Q: The target is an HMA domain-containing protein: METKELKFKTNINCSGCVSKVKPFLDKLEGLEAWEVDTENPDKVLSVKISQATDEEIIDTIEEVGFEAELIKE

The starting nanobody, numbered sequentially, is: QVQLVESGGGLVQAGGSLRLSCAASGLTSSIAIMAWFRRAPGKEREFVAAIDWFGDPTYYADSVKGRFTISRDHAKNTVSLQMNSLRPEDTAVYYCAATRWYLRKDYYTESQFDYWGQGTRVTVSA

Backbone model:
């Protein structure tokens, strides 16, 4: 399966915040793996996607009540 | 850095039970999923069960479903595997594994896990 990695700046700043986004990310088709570095100042969300888009990731995070912005490398 | 140490292996008769434990130490706050794998003699390592950081079991292999139960004790940073109704084909070295990635629940492979214990041997006699 072909996947690519994307990173997002977020405001997901604690384990309780991670627990809130997890159910929504678990339901997102085409999202194969994800992690949040809450110790990073930018609270970086890293994702490995097969069929999802950066817009779908951002929309999902915003539906939970958090913010996400794609990090261009 | 995460170190994983398994315990609880041994010799047991078919139909019996064993409880395996895996103690995690080091940078354990970064662990998203912990899992058990096993390797039977002459076979490749195969997935058994996994549990996420929040204590929800994510996945059981079909061959152990209904017989094995994975659980987690956050206070002691341990994961346990309760193995009931053991069969001779459950004979294997059992390995604890961990990753910082939250993974899709469909299928887990050993390449998805970053940290591994040294294994504990379980022998089930007929």
């Amino acid at each position: 399966m072909e996947t690519k990695e994307l990173k997002f700046k977020t405001n997901i700043n604690c384990s309780g915040c991670v627990s809130k986004v997890k159910p929504f990310l678990d339901k997102l088709e085409g999202l194969e793996a994800w992690e949040v570095d809450t110790e990073n100042p930018d609270k970086v969300l890293s994702v490995k996607i097969s069929q999802a888009t950066d817009e779908e990731i951002i929309d999902t995070i915003e539906e939970v009540g958090f913010e996400a912005e794609l990090i261009k490398e | 850095q995460v170190q994983l140490v398994e315990s609880g292996g041994g010799l047991v008769q078919a139909g019996g039970s064993l409880r395996l434990s895996c103690a995690a130490s080091g940078l354990t706050s970064s662990i998203a999923i912990m899992a058990w794998f096993r390797r039977a003699p002459g076979k490749e390592r195969e997935f058994v069960a996994a549990i996420d950081w929040f204590g929800d079991p994510t996945y059981y292999a079909d061959s152990v479903k209904g017989r094995f139960t994975i659980s987690r004790d956050h206070a002691k940073n341990t994961v346990s595997l309760q193995m009931n109704s053991l069969r001779p084909e459950d004979t294997a070295v059992y390995y604890c594994a961990a990753t910082r990635w939250y993974l899709r629940k469909d299928y887990y492979t050993e390449s998805q896990f970053d940290y591994w214990g040294q294994g504990t041997r379980v022998t089930v006699s007929a």

A: All structures and binding effects here are computed predictions, with no experimental test behind them.

Q: What do the nanobody mutations Arg100His and Tyr102Met do?

A: Their predicted effect is negative. In the parent sequence, CDR3 residue Arg100 forms a salt bridge with target Glu35, while Tyr102 rests against target Lys22 and Trp34. The candidate has no reliable modeled pose, and the two mutations' effects cannot be separated.

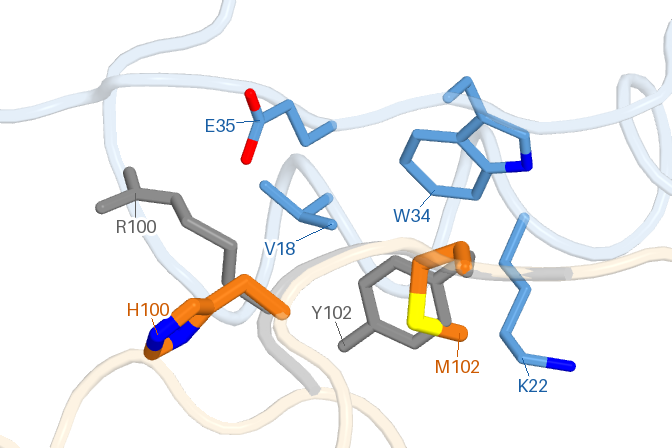
Arg100His and Tyr102Met are shown with old side chains gray, new ones orange, and target Lys22, Trp34 and Glu35 blue. The close-ups each come from a single predicted structure, whose polar contacts are dashed; the description keeps to bonds found in a majority of the models.

Q: What about Tyr102Leu alone?

A: The effect is strongly negative, and the binding position becomes uncertain. Tyr102 also makes a backbone hydrogen bond with target Trp34. Leucine could make that bond too, so the missing aromatic side chain is the likelier problem.

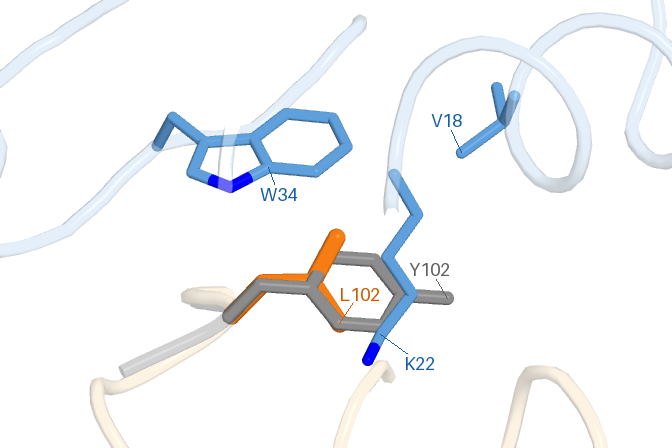
Tyr102Leu appears with target Val18, Lys22 and Trp34.

Q: And Arg100Thr, Tyr102Gly and Arg104Lys together?

A: Strongly negative, with no dependable pose. Glycine removes the ring and may loosen the loop, where the parent's Arg104 pairs its backbone with target Glu32, but no single mutation is isolated.

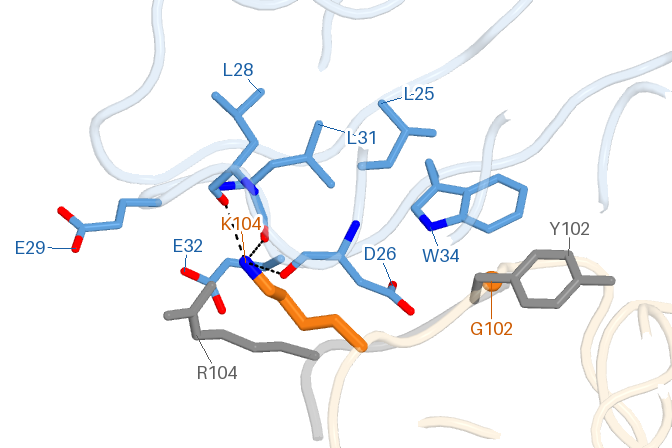
Arg104Lys and Tyr102Gly appear with target Asp26, Glu32 and Trp34.

Q: How does Trp101His fare?

A: It has a large negative effect. Trp101 in CDR3 spreads across target strand residues Ala33, Trp34, Glu35, Ser46 and Lys48. The candidate cannot be placed reliably, perhaps because the smaller, more polar histidine covers that surface poorly.

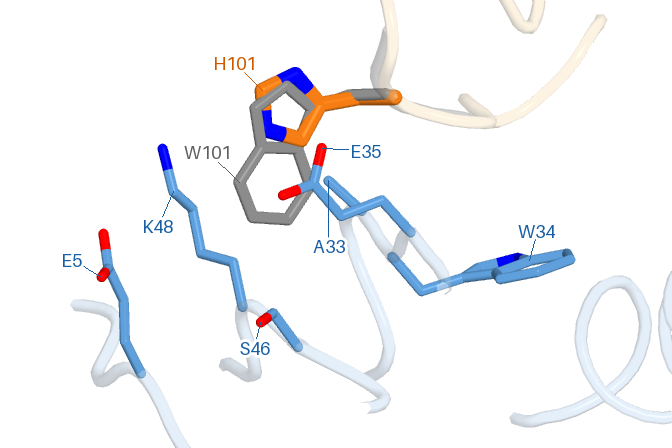
Trp101His is shown with target Ala33, Trp34, Glu35 and Lys48.

Q: And Trp101Glu?

A: Strongly negative too, without a trustworthy pose. Glutamate gives up the broad ring and would probably put negative charge near target Glu35.

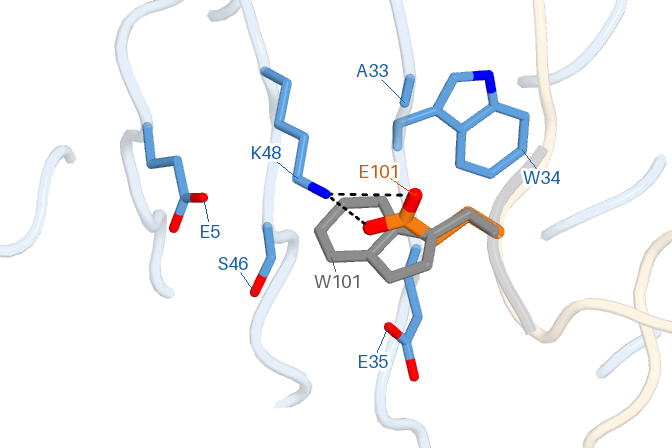
Trp101Glu is shown with target Trp34, Glu35, Ser46 and Lys48.

Q: What happens with Arg100Thr and Leu103Tyr?

A: The predicted effect is positive, and this candidate becomes the parent sequence. Thr100 replaces the salt bridge to target Glu35 with a hydrogen bond, and binder Trp101 gains one to the same residue. Tyr103 lies against target Ala33, which leucine only grazes. A shorter side chain at 100 may let the loop settle better, though either mutation could be responsible.

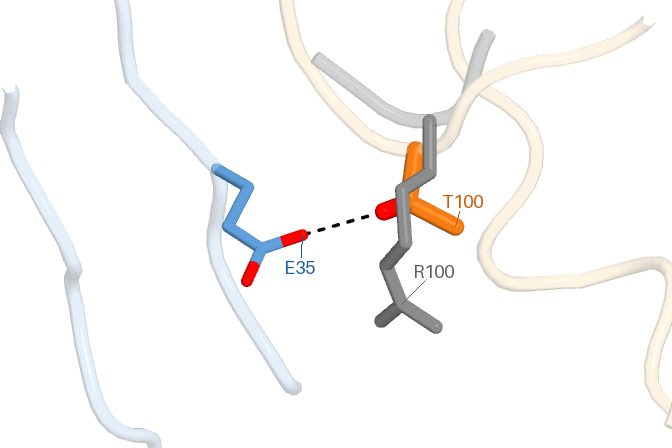
Arg100Thr appears with target Glu35.

Q: What does Tyr102Lys do?

A: Its effect is strongly negative, leaving the pose unresolved. Lysine removes the ring that meets target Lys22 and Trp34, and its charge may repel that target lysine.

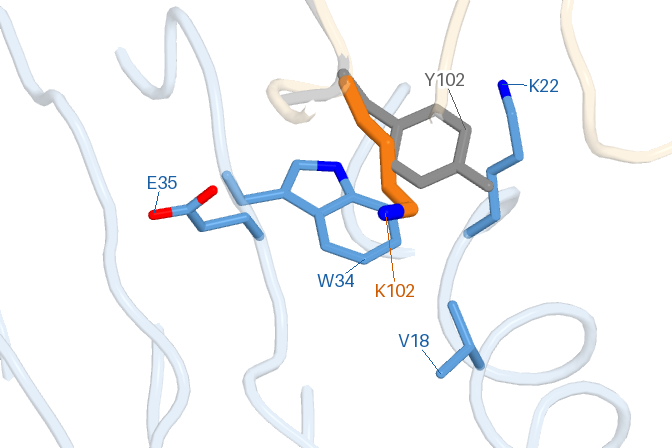
Tyr102Lys is drawn with target Val18, Lys22 and Trp34.

Q: How about Thr28Pro, Ser30Asn and Trp53Arg?

A: The effect is positive, so all three join the parent sequence. In CDR1, Asn30 hydrogen-bonds to the backbone of target Val36, whereas serine has no stable contact. Position 28 has no lasting contact either way, and in CDR2 the tryptophan's packing against target Ser15 fades to a light touch. The new bond is a plausible but unproven cause.

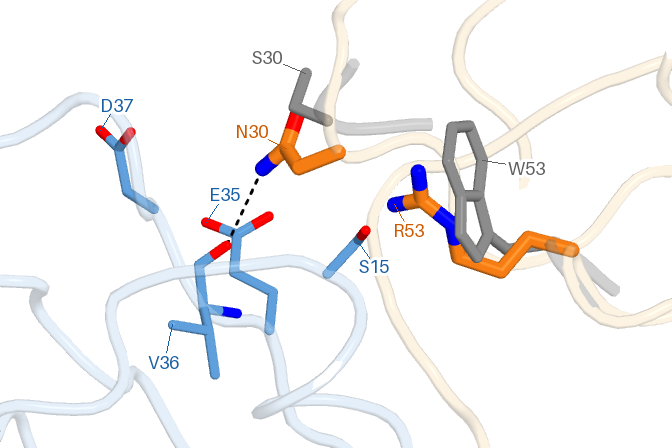
Ser30Asn and Trp53Arg are drawn with target Ser15 and Val36.

Q: And Asp52Gln?

A: Positive, and it is carried forward. Asp52 forms a salt bridge with target Lys22 in the starting design but hardly reaches it in the current parent. Glutamine hydrogen-bonds to it, perhaps thanks to its extra length. Binder Phe54 also gains contact with target Ser15, while binder Tyr102 loses contact with target Val18.

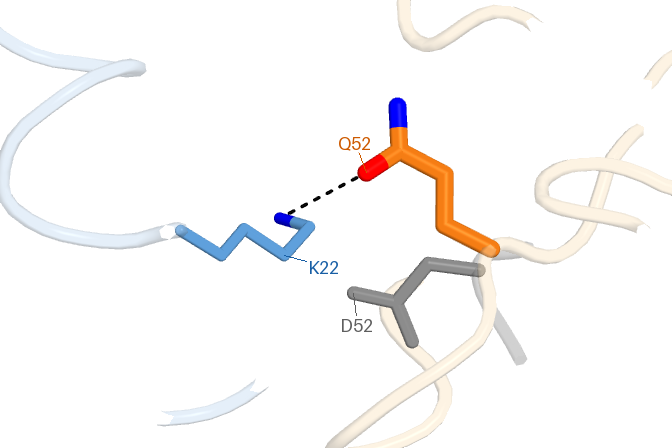
Asp52Gln appears with target Lys22.

Q: What comes of Gln52Glu, Tyr102Gly and Ser111Gly?

A: A large negative effect. Glu52 turns the hydrogen bond to target Lys22 into a salt bridge, but Gly102 keeps only the backbone bond to target Trp34, and binder Arg104 leaves target Glu32 for Asp26. Position 111 has no stable contact before or after. Losing the tyrosine's packing probably matters most, given the single mutations there.

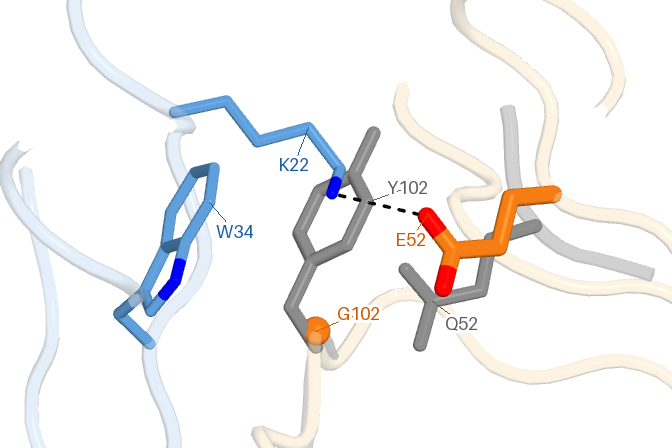
Tyr102Gly and Gln52Glu appear with target Lys22 and Trp34.

Q: What about Ser29Gly with Phe54His?

A: The effect is roughly neutral, and the parent sequence stays. Gly29 loses serine's hydrogen bond to target Glu39. His54 keeps contact with target helix residues Ser15 and Val18 but gives up Ser19 and Lys22. A new salt bridge from binder Arg104 to target Glu29 may compensate.

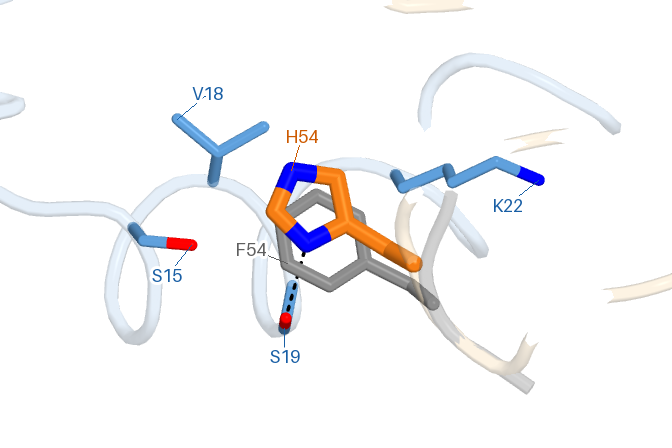
Phe54His is shown with target Ser15, Val18, Ser19 and Lys22.

Q: And Gln52Asp with Thr100Lys?

A: The prediction is strongly negative. Asp52 loses the hydrogen bond to target Lys22. Lys100 forms a salt bridge with target Glu35, yet the bonds from binder Asn30 to target Val36 and binder Trp101 to target Glu35 disappear. A long side chain at 100 may disturb this network despite its complementary charge.

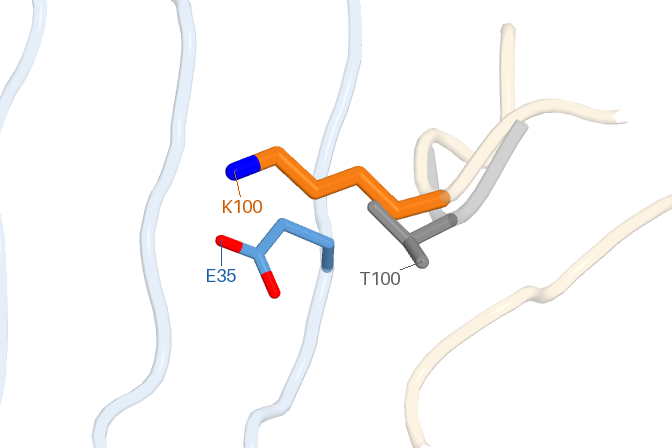
Thr100Lys is shown with target Glu35.

Q: How do Thr100Asn, Trp101Asp and Tyr102Trp fare?

A: Their effect is strongly negative, and no reliable complex emerges. They alter the stretch that holds target Trp34 and Glu35. Asp101 recalls the earlier glutamate there, so this candidate says little about Asn100 or Trp102 individually.

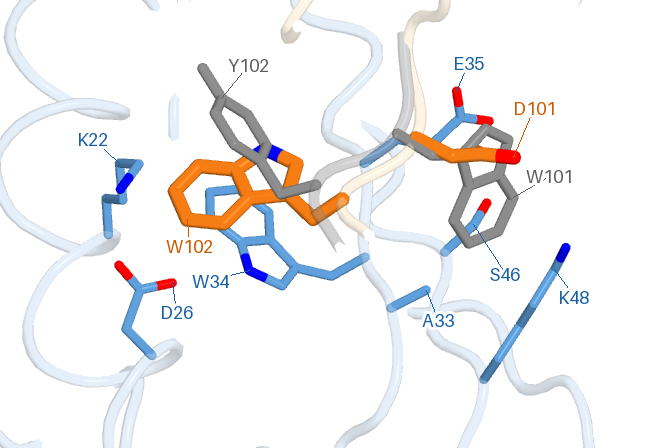
Tyr102Trp and Trp101Asp are overlaid on the parent's pose, with target Lys22, Trp34 and Glu35.

Q: What about Gln52Glu, Trp101Phe and Arg104Lys?

A: Together they are negative. Glu52 gains a salt bridge to target Lys22, but Phe101 loses contact with target Val47 and the hydrogen bond to Glu35. Lys104 bonds to the target backbone at Asp26, Leu28 and Leu31 while losing arginine's hold on Glu32. Binder Tyr103 gains a bond to target Lys48, and binder Phe54 loses target Val18. These mixed changes identify no single cause.

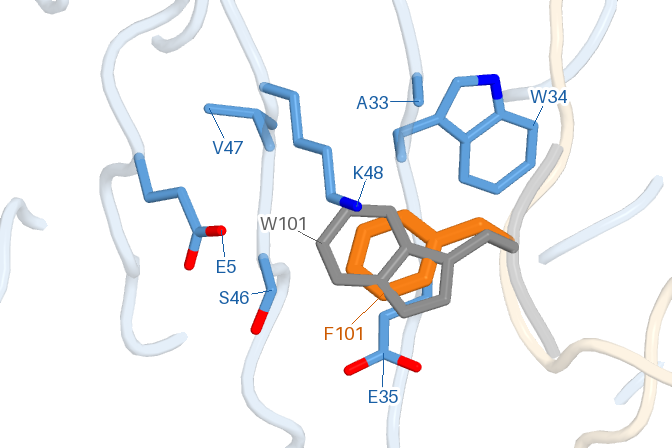
Trp101Phe appears with target Trp34, Glu35, Val47 and Lys48.

Q: And Arg53Gly, Tyr102Gly and Tyr103Leu?

A: The effect is strongly negative, with no dependable pose. Arg53 only brushes target Ser15, so the likelier cost is removing the tyrosines that meet target Lys22, Trp34 and Ala33.

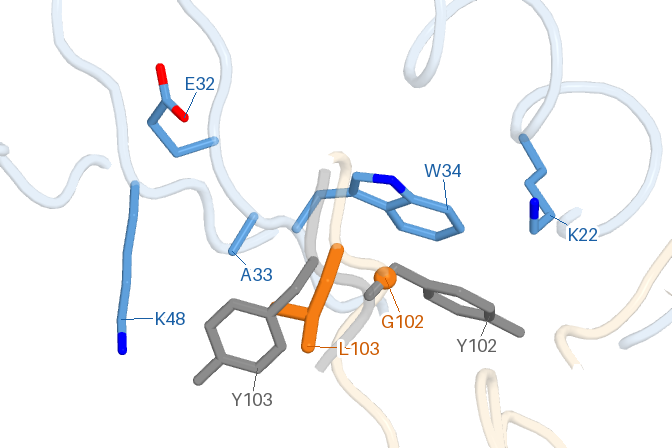
Tyr102Gly and Tyr103Leu appear with target Lys22, Ala33 and Trp34.

Q: What do Gln52Leu, Thr100Glu and Tyr102Phe do?

A: They have a large negative effect. Leu52 touches target Lys22 without a hydrogen bond, and Glu100 puts like charge beside target Glu35. Binder Asn30 and Trp101 lose their hydrogen bonds too. Phe102 preserves tyrosine's contacts, which suggests the other two mutations cost more.

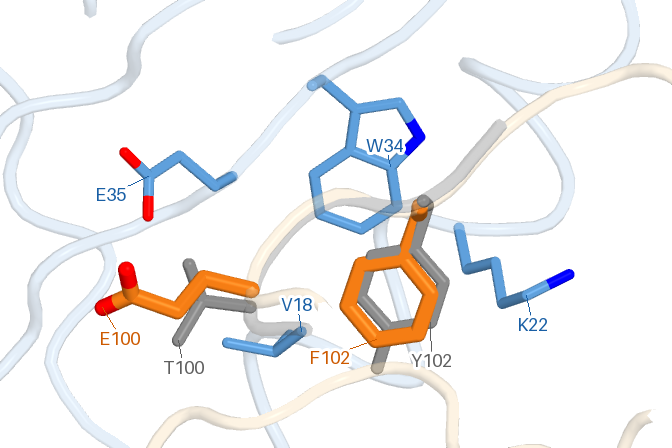
Tyr102Phe and Thr100Glu are drawn with target Val18, Lys22, Trp34 and Glu35.

Q: And Trp101Phe alone?

A: It is about neutral, and the parent sequence keeps tryptophan. Phenylalanine loses target Val47 and the hydrogen bond to Glu35 but covers the rest of the patch, so a large hydrophobic ring seems sufficient. The earlier setback involving Phe101 therefore probably reflects Gln52Glu, Arg104Lys or the combination.

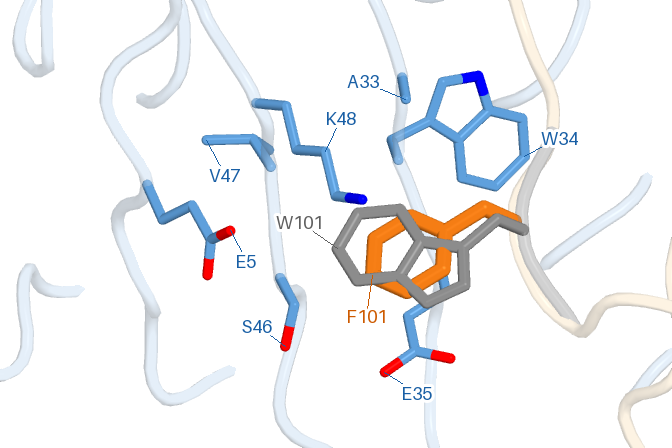
Trp101Phe is drawn with target Ala33, Trp34, Glu35 and Val47.

Q: Which candidate is best overall?

A: The one carrying Thr28Pro, Ser30Asn, Asp52Gln, Trp53Arg, Arg100Thr and Leu103Tyr. Its predicted effect relative to the start is strongly positive, with moderate confidence in the modeled interface.

Its sequence is: QVQLVESGGGLVQAGGSLRLSCAASGLPSNIAIMAWFRRAPGKEREFVAAIQRFGDPTYYADSVKGRFTISRDHAKNTVSLQMNSLRPEDTAVYYCAATTWYYRKDYYTESQFDYWGQGTRVTVSA

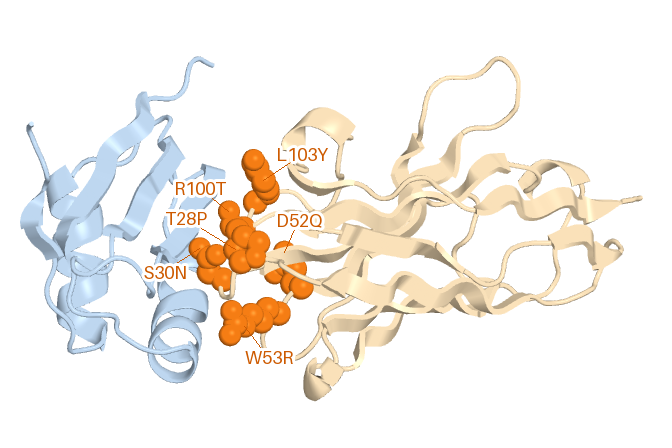
The final complex shows the target in pale blue, the binder in pale orange, and side chains that differ from the start as orange spheres.

Q: What does this target want from a binder?

A: The predictions favor an aromatic CDR3 lying along the target's strands. Binder position 101 suits tryptophan or phenylalanine, and 102 suits tyrosine against target Lys22 and Trp34, with backbone bonds from binder Tyr102 and Arg104 to target Trp34 and Glu32.

Around that core, they favor neutral hydrogen-bonding side chains: Gln52 for target Lys22, Thr100 for target Glu35 and Asn30 for the backbone of target Val36. Support for the latter two, as for Tyr103 against target Ala33, comes only from combined mutations.

They disfavor histidine or acidic residues at binder position 101 and nonaromatic residues at 102. Charged replacements for Thr100 also look unfavorable, though only seen in combinations, and an added salt bridge is no assurance of better predicted binding when packing or neighboring hydrogen bonds are lost.